Engineer: The target is gluconokinase from bacteria, and the chain shown may be one domain of it.
Target sequence: MGSRLVLMGVTGSGKTTLGQALQREAGWAFVDADDLHPEANRRKMAAGEPLTDADRIPWLHAVARQLAQWRGDGVTGSIACSALKRSYRDLLRREGGPFGLVYLHATPALSQSRVAHRQDHFMPASLVESQFAALEEPTADEHALVLEADAPLDNSVAAILTAKWRVDG
Starting binder, 75 residues: DEFYYEFDPEAALDALRMAERRYRETGDPERFMRFFDVVYRLARQSDPDDPDVARLLRILRARYGELLRAWLARQ

Here is the predicted structure of the unmutated complex.
Amino acid sequence: MGSRLVLMGVTGSGKTTLGQALQREAGWAFVDADDLHPEANRRKMAAGEPLTDADRIPWLHAVARQLAQWRGDGVTGSIACSALKRSYRDLLRREGGPFGLVYLHATPALSQSRVAHRQDHFMPASLVESQFAALEEPTADEHALVLEADAPLDNSVAAILTAKWRVDG
Amino acid sequence: DEFYYEFDPEAALDALRMAERRYRETGDPERFMRFFDVVYRLARQSDPDDPDVARLLRILRARYGELLRAWLARQ
């Protein structure tokens, strides 16, 4: 029985980098949830427009389907998904099944700095601000593994790979 | 249903073996030593009466003791 993780955090927190490192180091499946957006959402993001909750619903269902498929196939993998609101994470658990939650904690300054240094200048500071405004950090009952986004990548990988991920219920 | 994590000494040893293999392939000890430091810290924070934790700590000291001492001295 494999383990499924959601790597959560704002833009610039390093979700994709961490998921790719887990794939390289341990052979885990990896999906970047941004690849699962419908085309309408992709156009909004490219234009610097924030997505609404309504925009996110079909995207969240696609992420949940991926989690459910991995569960059915016994696949160990991680999905890089911002998953900023509790209700989004609840939808993913309800429809995709249980997963371990990893929260990459970033300050607004770190996130803004990383976004500003990207070669793609489509990610303006206003998108960073909107993500922090939407962010509902995991509460204790979500049992998130909290990692600092500015921690060395190898430390974050080690923390994940040395853990056993369980469902308690 | 709740989903949570806990430190797993067997997973930690497997991860260290993986990191050691990559060190041998790349020649870069810094990555391995960071991995080792995390494993050692987590093992020390775990239940000292857990026999799997005790076994892991014995293996770490026996196999990697000189490397750990050198790494901590540089901190």
């Amino acid at each position: 029985m494999g383990s499924r993780l959601v790597l959560m955090g704002v833009t610039g927190s390093g979700k994709t980098t961490l998921g790719q490192a887990l794939q390289r180091e341990a052979g885990w499946a990896f999906v970047d949830a941004d690849d699962l957006h419908p085309e309408a959402n992709r156009r909004k993001m490219a234009a610097g427009e924030p997505l609404t909750d309504a925009d996110r619903i079909p995207w969240l269902h696609a992420v949940a389907r991926q989690l459910a498929q991995w569960r059915g196939d016994g696949v160990t993998g991680s999905i890089a998904c911002s998953a900023l609101k509790r209700s989004y994470r609840d939808l993913l658990r309800r429809e995709g099944g249980p997963f371990g939650l990893v929260y990459l904690h970033a300050t607004p300054a770190l996130s803004q700095s990383r976004v500003a240094h990207r070669q793609d200048h489509f990610m303006p500071a206003s998108l960073v601000e909107s993500q922090f405004a939407a962010l509902e950090e995991p509460t204790a009952d979500e049992h998130a593994l909290v990692l600092e986004a500015d921690a060395p990548l190898d430390n974050s990988v080690a923390a994940i790979l040395t853990a056993k991920w369980r469902v308690d219920g | 249903d709740e989903f949570y994590y806990e430190f797993d000494p067997e997973a930690a040893l497997d991860a260290l073996r993986m990191a050691e293999r990559r060190y041998r392939e790349t020649g870069d000890p810094e990555r391995f030593m960071r991995f080792f430091d995390v494993v050692y810290r987590l093992a020390r924070q775990s239940d000292p009466d857990d026999p799997d934790v005790a076994r892991l700590l014995r293996i770490l000291r026996a196999r990697y003791g000189e490397l750990l001492r050198a790494w901590l001295a540089r901190q």
Everything said here about binding, structures and outcomes alike, is computed and not measured. Trial 1 is F3P+Y4D, in the loop and first strand near the binder's N-terminus. Does the pair make this binder stickier to the target?

Analyst: Yes, stickier, by prediction, so both mutations are carried forward. The contacts don't clearly explain it. F3 lies against the target's P98, F99, G100, W165, R166 and V167, while P3 only grazes H143 and R166. D4 keeps the backbone-backbone hydrogen bond with R166 and the contact with H143, but loses D168. Nearby, the binder's E2 gives up its contacts with H143 and D168 and forms a salt bridge with R166, which may help. Nothing here separates the two mutations.

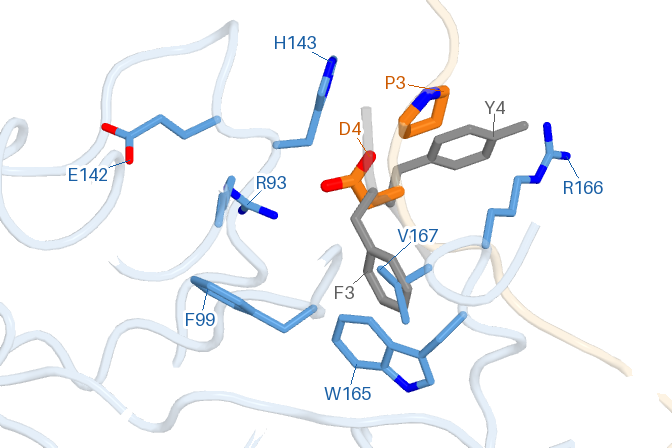
Close-up of F3P and Y4D, with the old side chains gray, the new ones orange and the target's residues, including H143, W165 and R166, blue. Here and below, any dashes link polar atoms that lie close in one sampled model; the text follows the consensus of the predictions, so the two can differ.

Engineer: Trial 2 is V39I, in helix 2. What's the verdict?

Analyst: Neutral: predicted binding is unchanged, and the reference keeps V39. The valine only skims the target's T162, and the isoleucine rests against it more fully. Both side chains are nonpolar and differ little in size, so a small effect is unsurprising.

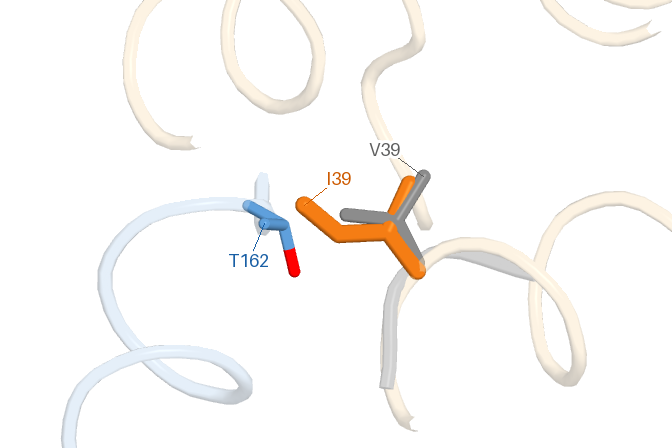
Close-up of V39I beside the target's T162.

Engineer: Trial 3 is A11L, in helix 1. Does it leave the binding affinity intact?

Analyst: No, the predicted affinity increases, and L11 joins the reference. A11 touches only the target's T162. L11 still does, and also reaches K164. The likely reason is size: leucine offers more nonpolar surface than alanine.

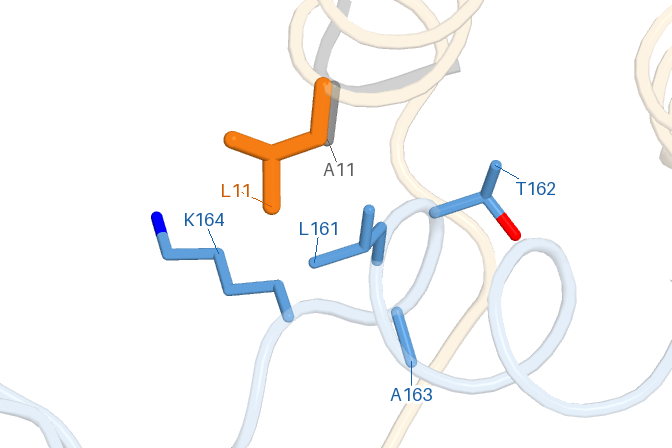
Close-up of A11L near the target's L161, T162, A163 and K164.

Engineer: Trial 4 is F7A+D8H, at the end of strand 1 and in the loop after it. Does the pair make this a better binder?

Analyst: No, a much worse one by prediction, so F7 and D8 stay. In the reference, F7 sits against the target's T162, while D8 shares a backbone-backbone hydrogen bond with T162 and lies against K164. With both replaced, the model can't place the binder on the target with any confidence, so there are no new contacts to read. Alanine removes most of the phenylalanine's bulk and histidine removes the aspartate's negative charge near K164. Either loss could matter, and this trial can't say which does.

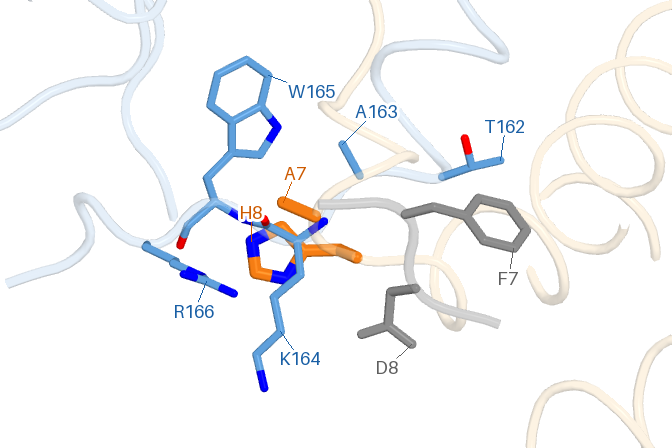
Close-up of F7A and D8H, with the variant laid onto the earlier design's pose near the target's T162, K164 and R166.

Engineer: Trial 5 is E2T+Y5I, in the N-terminal loop and strand 1. How does the variant fare compared with the reference?

Analyst: It is predicted to fare far worse, and the reference is unchanged. E2 makes a salt bridge with the target's R166, and its backbone hydrogen-bonds to H143. Y5 lies against L145, A163 and W165. The variant has no dependable placement. Threonine carries no charge, so it can't replace the salt bridge, which may be part of the trouble, but the two mutations aren't separated.

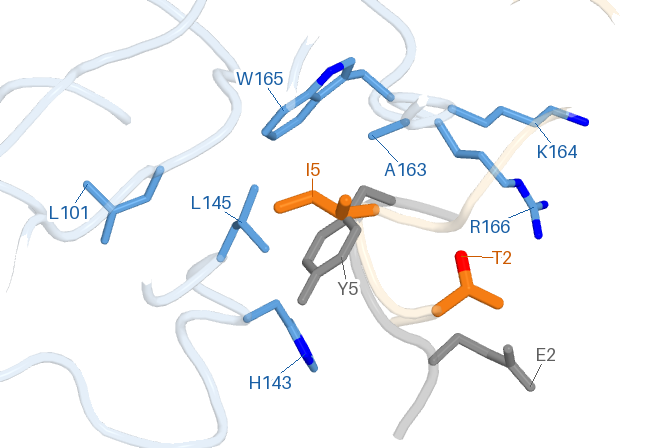
Close-up of E2T and Y5I near the target's H143, L145, W165 and R166.

Engineer: Trial 6 is R31G, in helix 2. Does it make the binder stickier?

Analyst: No, less sticky, according to the prediction, and R31 stays. The arginine rests against the target's E25 and D154 and forms a salt bridge with E25. Glycine has no side chain to do either, and position 31 loses steady contact. The binder's R34 picks up a salt bridge with D154, but that apparently doesn't make up for the missing positive charge.

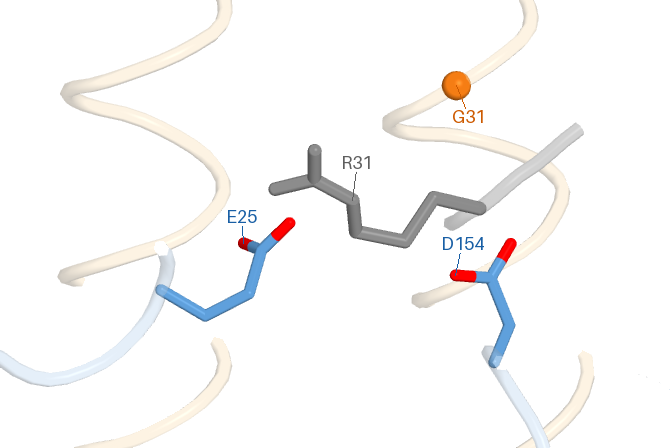
Close-up of R31G near the target's E25 and D154.

Engineer: Trial 7 is F7Y+F35Y, one in strand 1 and one in helix 2. What's the verdict?

Analyst: Neutral. Predicted binding holds level, and both phenylalanines stay in the reference. Y7 keeps the contact with the target's T162. Y35 keeps D154 and A158 but loses V157 and L161. Tyrosine retains the aromatic ring and adds a hydroxyl, a modest change that both sites seem to tolerate.

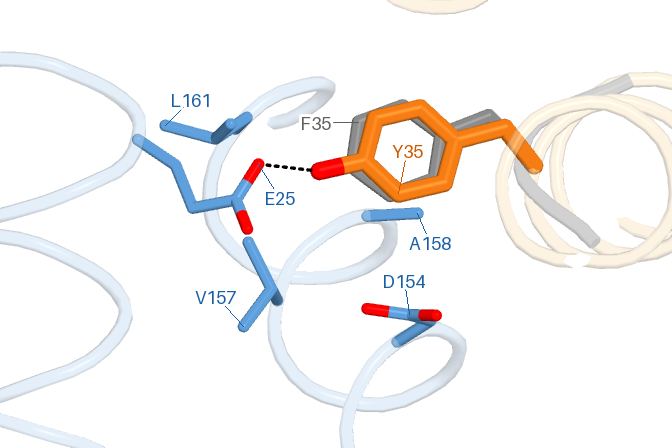
Close-up of F35Y near the target's E25, D154, V157, A158 and L161.

Engineer: Trial 8 is L11V+R31Y, in helices 1 and 2. Does the pair leave affinity intact?

Analyst: No, affinity is predicted to drop, so L11 and R31 remain. V11 touches the same target residues as L11, T162 and K164. Y31 still lies against E25 and D154, but the salt bridge with E25 is gone. Around them, D8 swaps its backbone hydrogen bond with T162 for a salt bridge with K164, and F7 and A12 lose T162. Losing the positive charge at 31 is a plausible cause, in line with R31G, though the valine can't be ruled out.

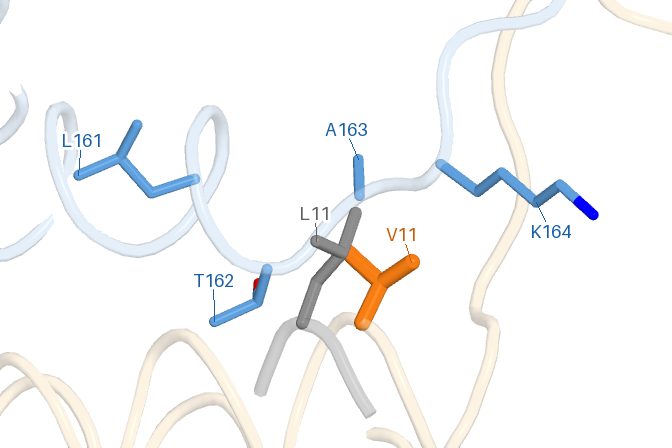
Close-up of L11V near the target's L161, T162, A163 and K164.

Engineer: Trial 9 is D4Y, in strand 1, which puts back the starting residue. Does it make this a better binder?

Analyst: Yes, it does, by prediction, and Y4 enters the reference. D4 touches the target's H143 and V167. Y4 touches H143, R166 and D168, and the backbone-backbone hydrogen bond with R166 survives. The aromatic side chain probably suits this surface better than a second acid near D168. The binder's E2 also moves its salt bridge from R166 to R93, though it now sits near the like-charged D90. With Y4 back and P3 kept, the gain in trial 1 looks more likely to come from F3P than from Y4D, but F3P is never tried alone.

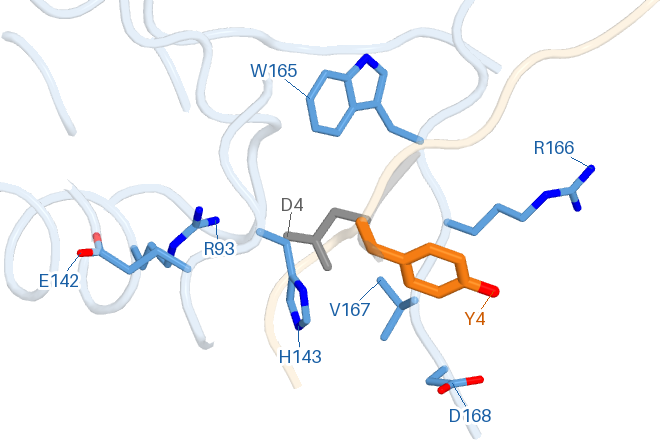
Close-up of D4Y near the target's H143, R166, V167 and D168.

Engineer: Trial 10 is F7N, in strand 1. How does it fare against the reference?

Analyst: Far worse, by prediction, and F7 stays. The phenylalanine sits against the target's T162, and with asparagine the model finds no trustworthy placement. This is a single mutation, so the loss belongs to position 7. A small polar side chain probably can't stand in for a large aromatic one, whereas tyrosine, tried there alongside F35Y, brings no predicted loss.

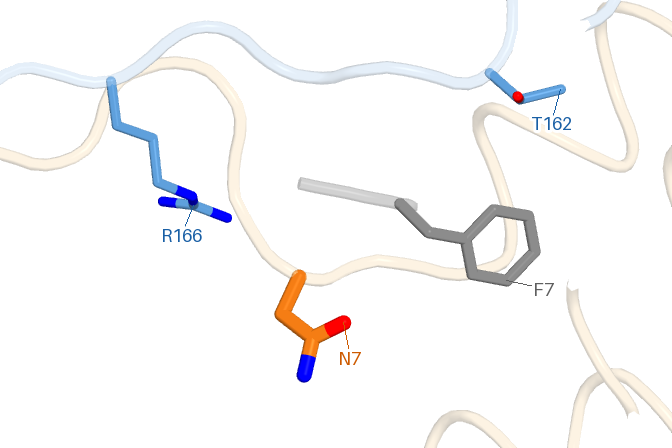
Close-up of F7N, with the variant laid onto the earlier design's pose near the target's T162 and R166.

Engineer: Trial 11 is Y5F, also in strand 1. Is the binder stickier for it?

Analyst: No, about equally sticky in the prediction, and the reference keeps Y5. Both side chains lie against the same target residues, A144, L145, A163 and W165. The only difference is the tyrosine's hydroxyl, which seems to contribute little here.

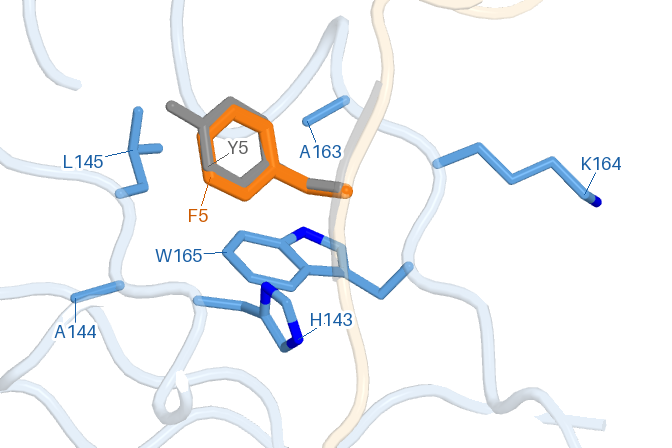
Close-up of Y5F near the target's A144, L145, A163 and W165.

Engineer: Trial 12 is A12N+V38W, in helices 1 and 2. What's the verdict?

Analyst: Unfavourable, with much weaker predicted binding, so A12 and V38 stay. A12 touches the target's T162, and V38 touches N155 and A158. The variant can't be placed with confidence. Both replacements are bulkier than the residues they displace, so crowding is a reasonable suspicion, but the trial doesn't show which one does the harm.

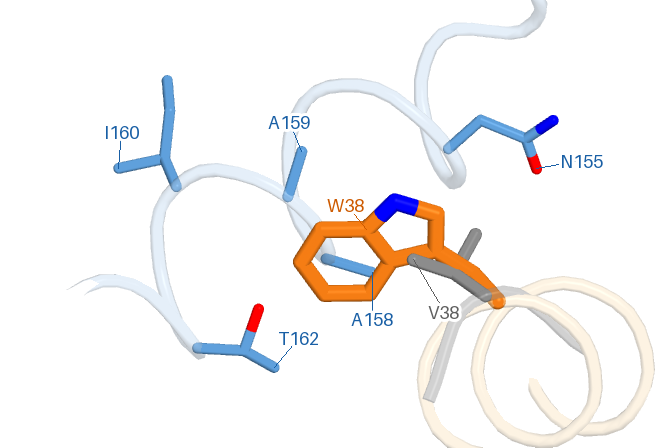
Close-up of V38W, with the variant laid onto the earlier design's pose near the target's N155, A158 and T162.

Engineer: Trial 13 is E2R+F35R, in the N-terminal loop and helix 2. Does the pair leave affinity intact?

Analyst: No, affinity is predicted to increase, and both arginines are carried forward. E2 has a salt bridge with the target's R93 but sits near D90, a like charge. R2 makes salt bridges with D90 and D141, though it now lies close to R86 and R93. F35 rests against D154, V157, A158 and L161; R35 keeps only A158 but gains a salt bridge with E25. Positive side chains facing target acids are the likely theme. The share due to each isn't resolved here.

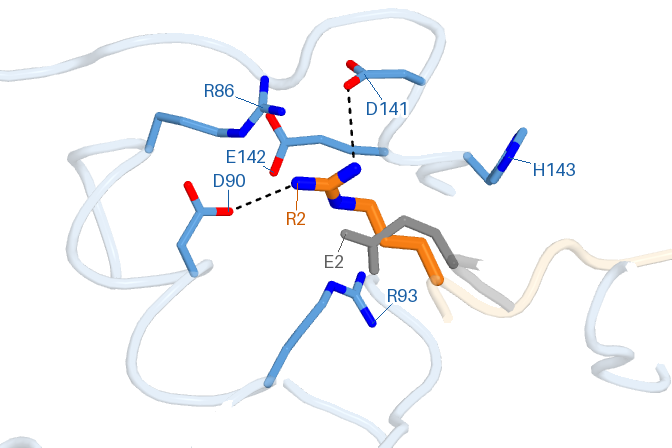
Close-up of E2R near the target's R86, D90, R93, D141 and E142.

Engineer: Trial 14 is D1S, at the very N-terminus. Is it a better binder?

Analyst: No, it's no different by prediction, and D1 stays. The aspartate makes only slight contact with the target's R93, P98 and V167, and the serine makes equally slight contact with P98, V167 and D168. A residue this loosely engaged probably has little to lose.

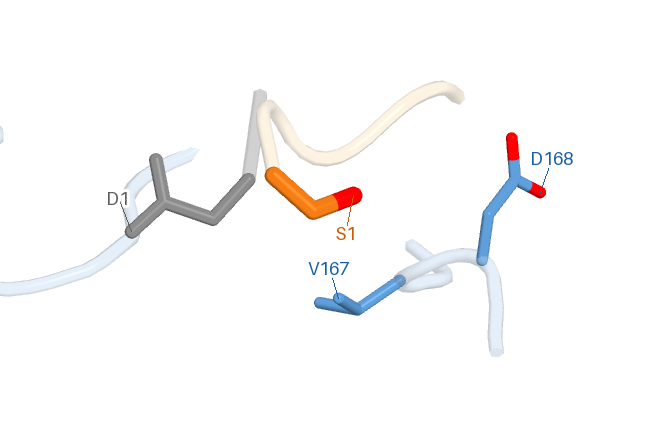
Close-up of D1S near the target's V167 and D168.

Engineer: Trial 15 is D52G+R74S, both in helix 3. How does the variant fare?

Analyst: About equally, as predicted, and the reference keeps D52 and R74. Neither position has steady contact with the target before or after the change, which fits the flat result.

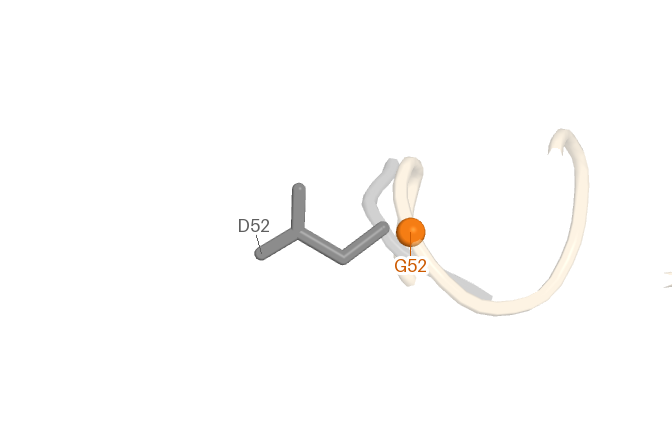
Close-up of D52G, where no target residue is close enough to be drawn.

Engineer: Trial 16 is R35S, in helix 2. Does it make the binder stickier?

Analyst: No, far less sticky in the prediction, and R35 stays. The arginine's salt bridge with the target's E25 disappears, and its contact with A158 shrinks to almost nothing. Serine is short and uncharged, so it probably can't do either job. Because this mutation stands alone, it shows that the current reference depends on position 35.

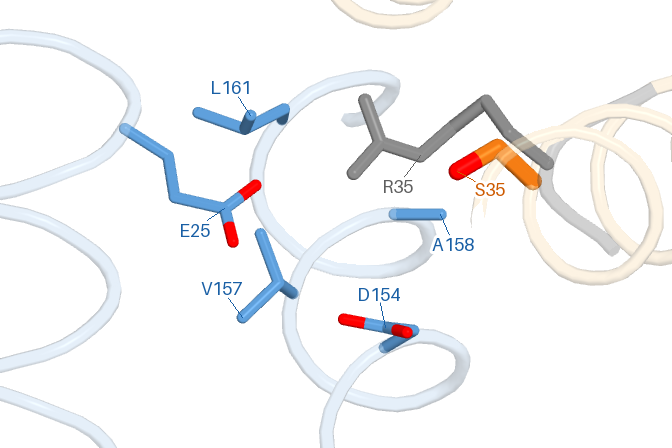
Close-up of R35S near the target's E25, D154, V157, A158 and L161.

Engineer: Trial 17 is M18E+R31M, in helices 1 and 2. What's the verdict?

Analyst: Unfavourable, with weaker predicted binding, so M18 and R31 stay. M18's light contacts with the target's E25, A26 and L161 vanish. M31 still touches D154 but loses the arginine's salt bridge with it. The binder's R22 gains a hydrogen bond to the backbone of E25, while R2 and P3 lose some contacts. Both mutations make the binder less positive near target acids, a likely handicap, but their effects can't be divided.

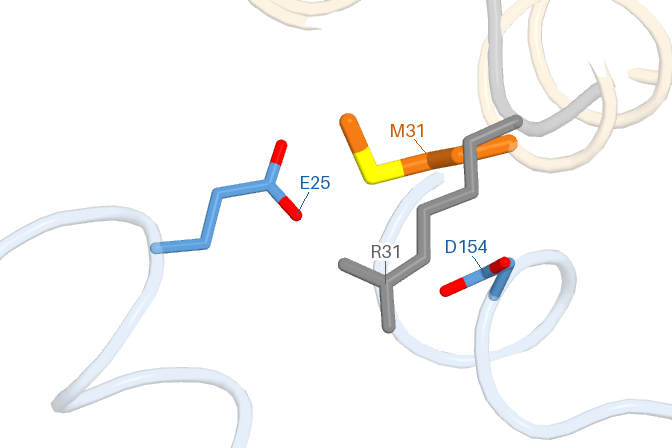
Close-up of R31M near the target's E25 and D154.

Engineer: Trial 18 is Y5P+A12G, in strand 1 and helix 1. Does the pair leave affinity intact?

Analyst: Yes, predicted affinity is intact, and the reference keeps Y5 and A12. P5 holds on to the target's L145 and W165 but loses A144 and A163. G12 only brushes T162, and R31 no longer rests against D154. The contacts thin out without a predicted cost, and they don't explain why.

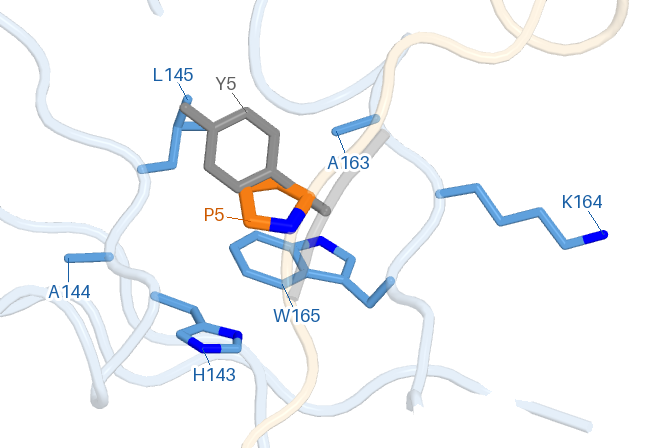
Close-up of Y5P near the target's A144, L145, A163 and W165.

Engineer: That completes the trials. Which design is best overall?

Analyst: The reference left standing after trial 13, which carries E2R, F3P, A11L and F35R relative to the start. It is predicted to bind far better than the starting design.
Final binder: DRPYYEFDPELALDALRMAERRYRETGDPERFMRRFDVVYRLARQSDPDDPDVARLLRILRARYGELLRAWLARQ

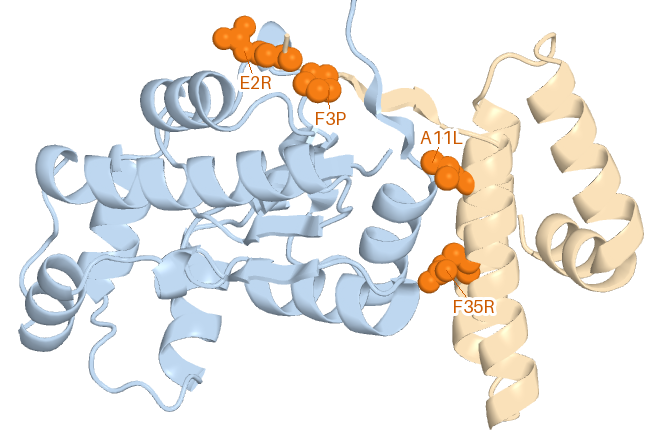
The whole final complex, with the target pale blue, the binder pale orange and the side chains that differ from the start shown as orange spheres.

Engineer: So what does this target want from a binder?

Analyst: The predictions favor a first strand that pairs with the target's edge, through backbone hydrogen bonds from Y4, E6 and D8 to R166, K164 and T162. Along it, position 7 wants a large aromatic: tyrosine seems tolerated, asparagine is heavily penalized. Tyrosine beats aspartate at 4. Position 5 is more forgiving, since phenylalanine is neutral and so is proline paired with A12G; isoleucine fails only alongside E2T.

On helix 1, leucine is favored over alanine at 11, against T162 and K164. On helix 2, arginine is favored at 31, facing E25 and D154: all three replacements lose, though only glycine is tested alone. Arginine at 35 also matters in the final design, where serine costs a great deal. Arginine at 2, facing D90 and D141, looks helpful, but it arrives together with F35R. Proline at 3 is probably useful, with the same kind of doubt.

What to avoid is stripping positive charge from the side facing E25 and D154, or putting a small polar residue at 7. Be wary of bulk at 12 and 38, which is tested only as a pair. Changes at 1, 52 and 74 appear to matter little.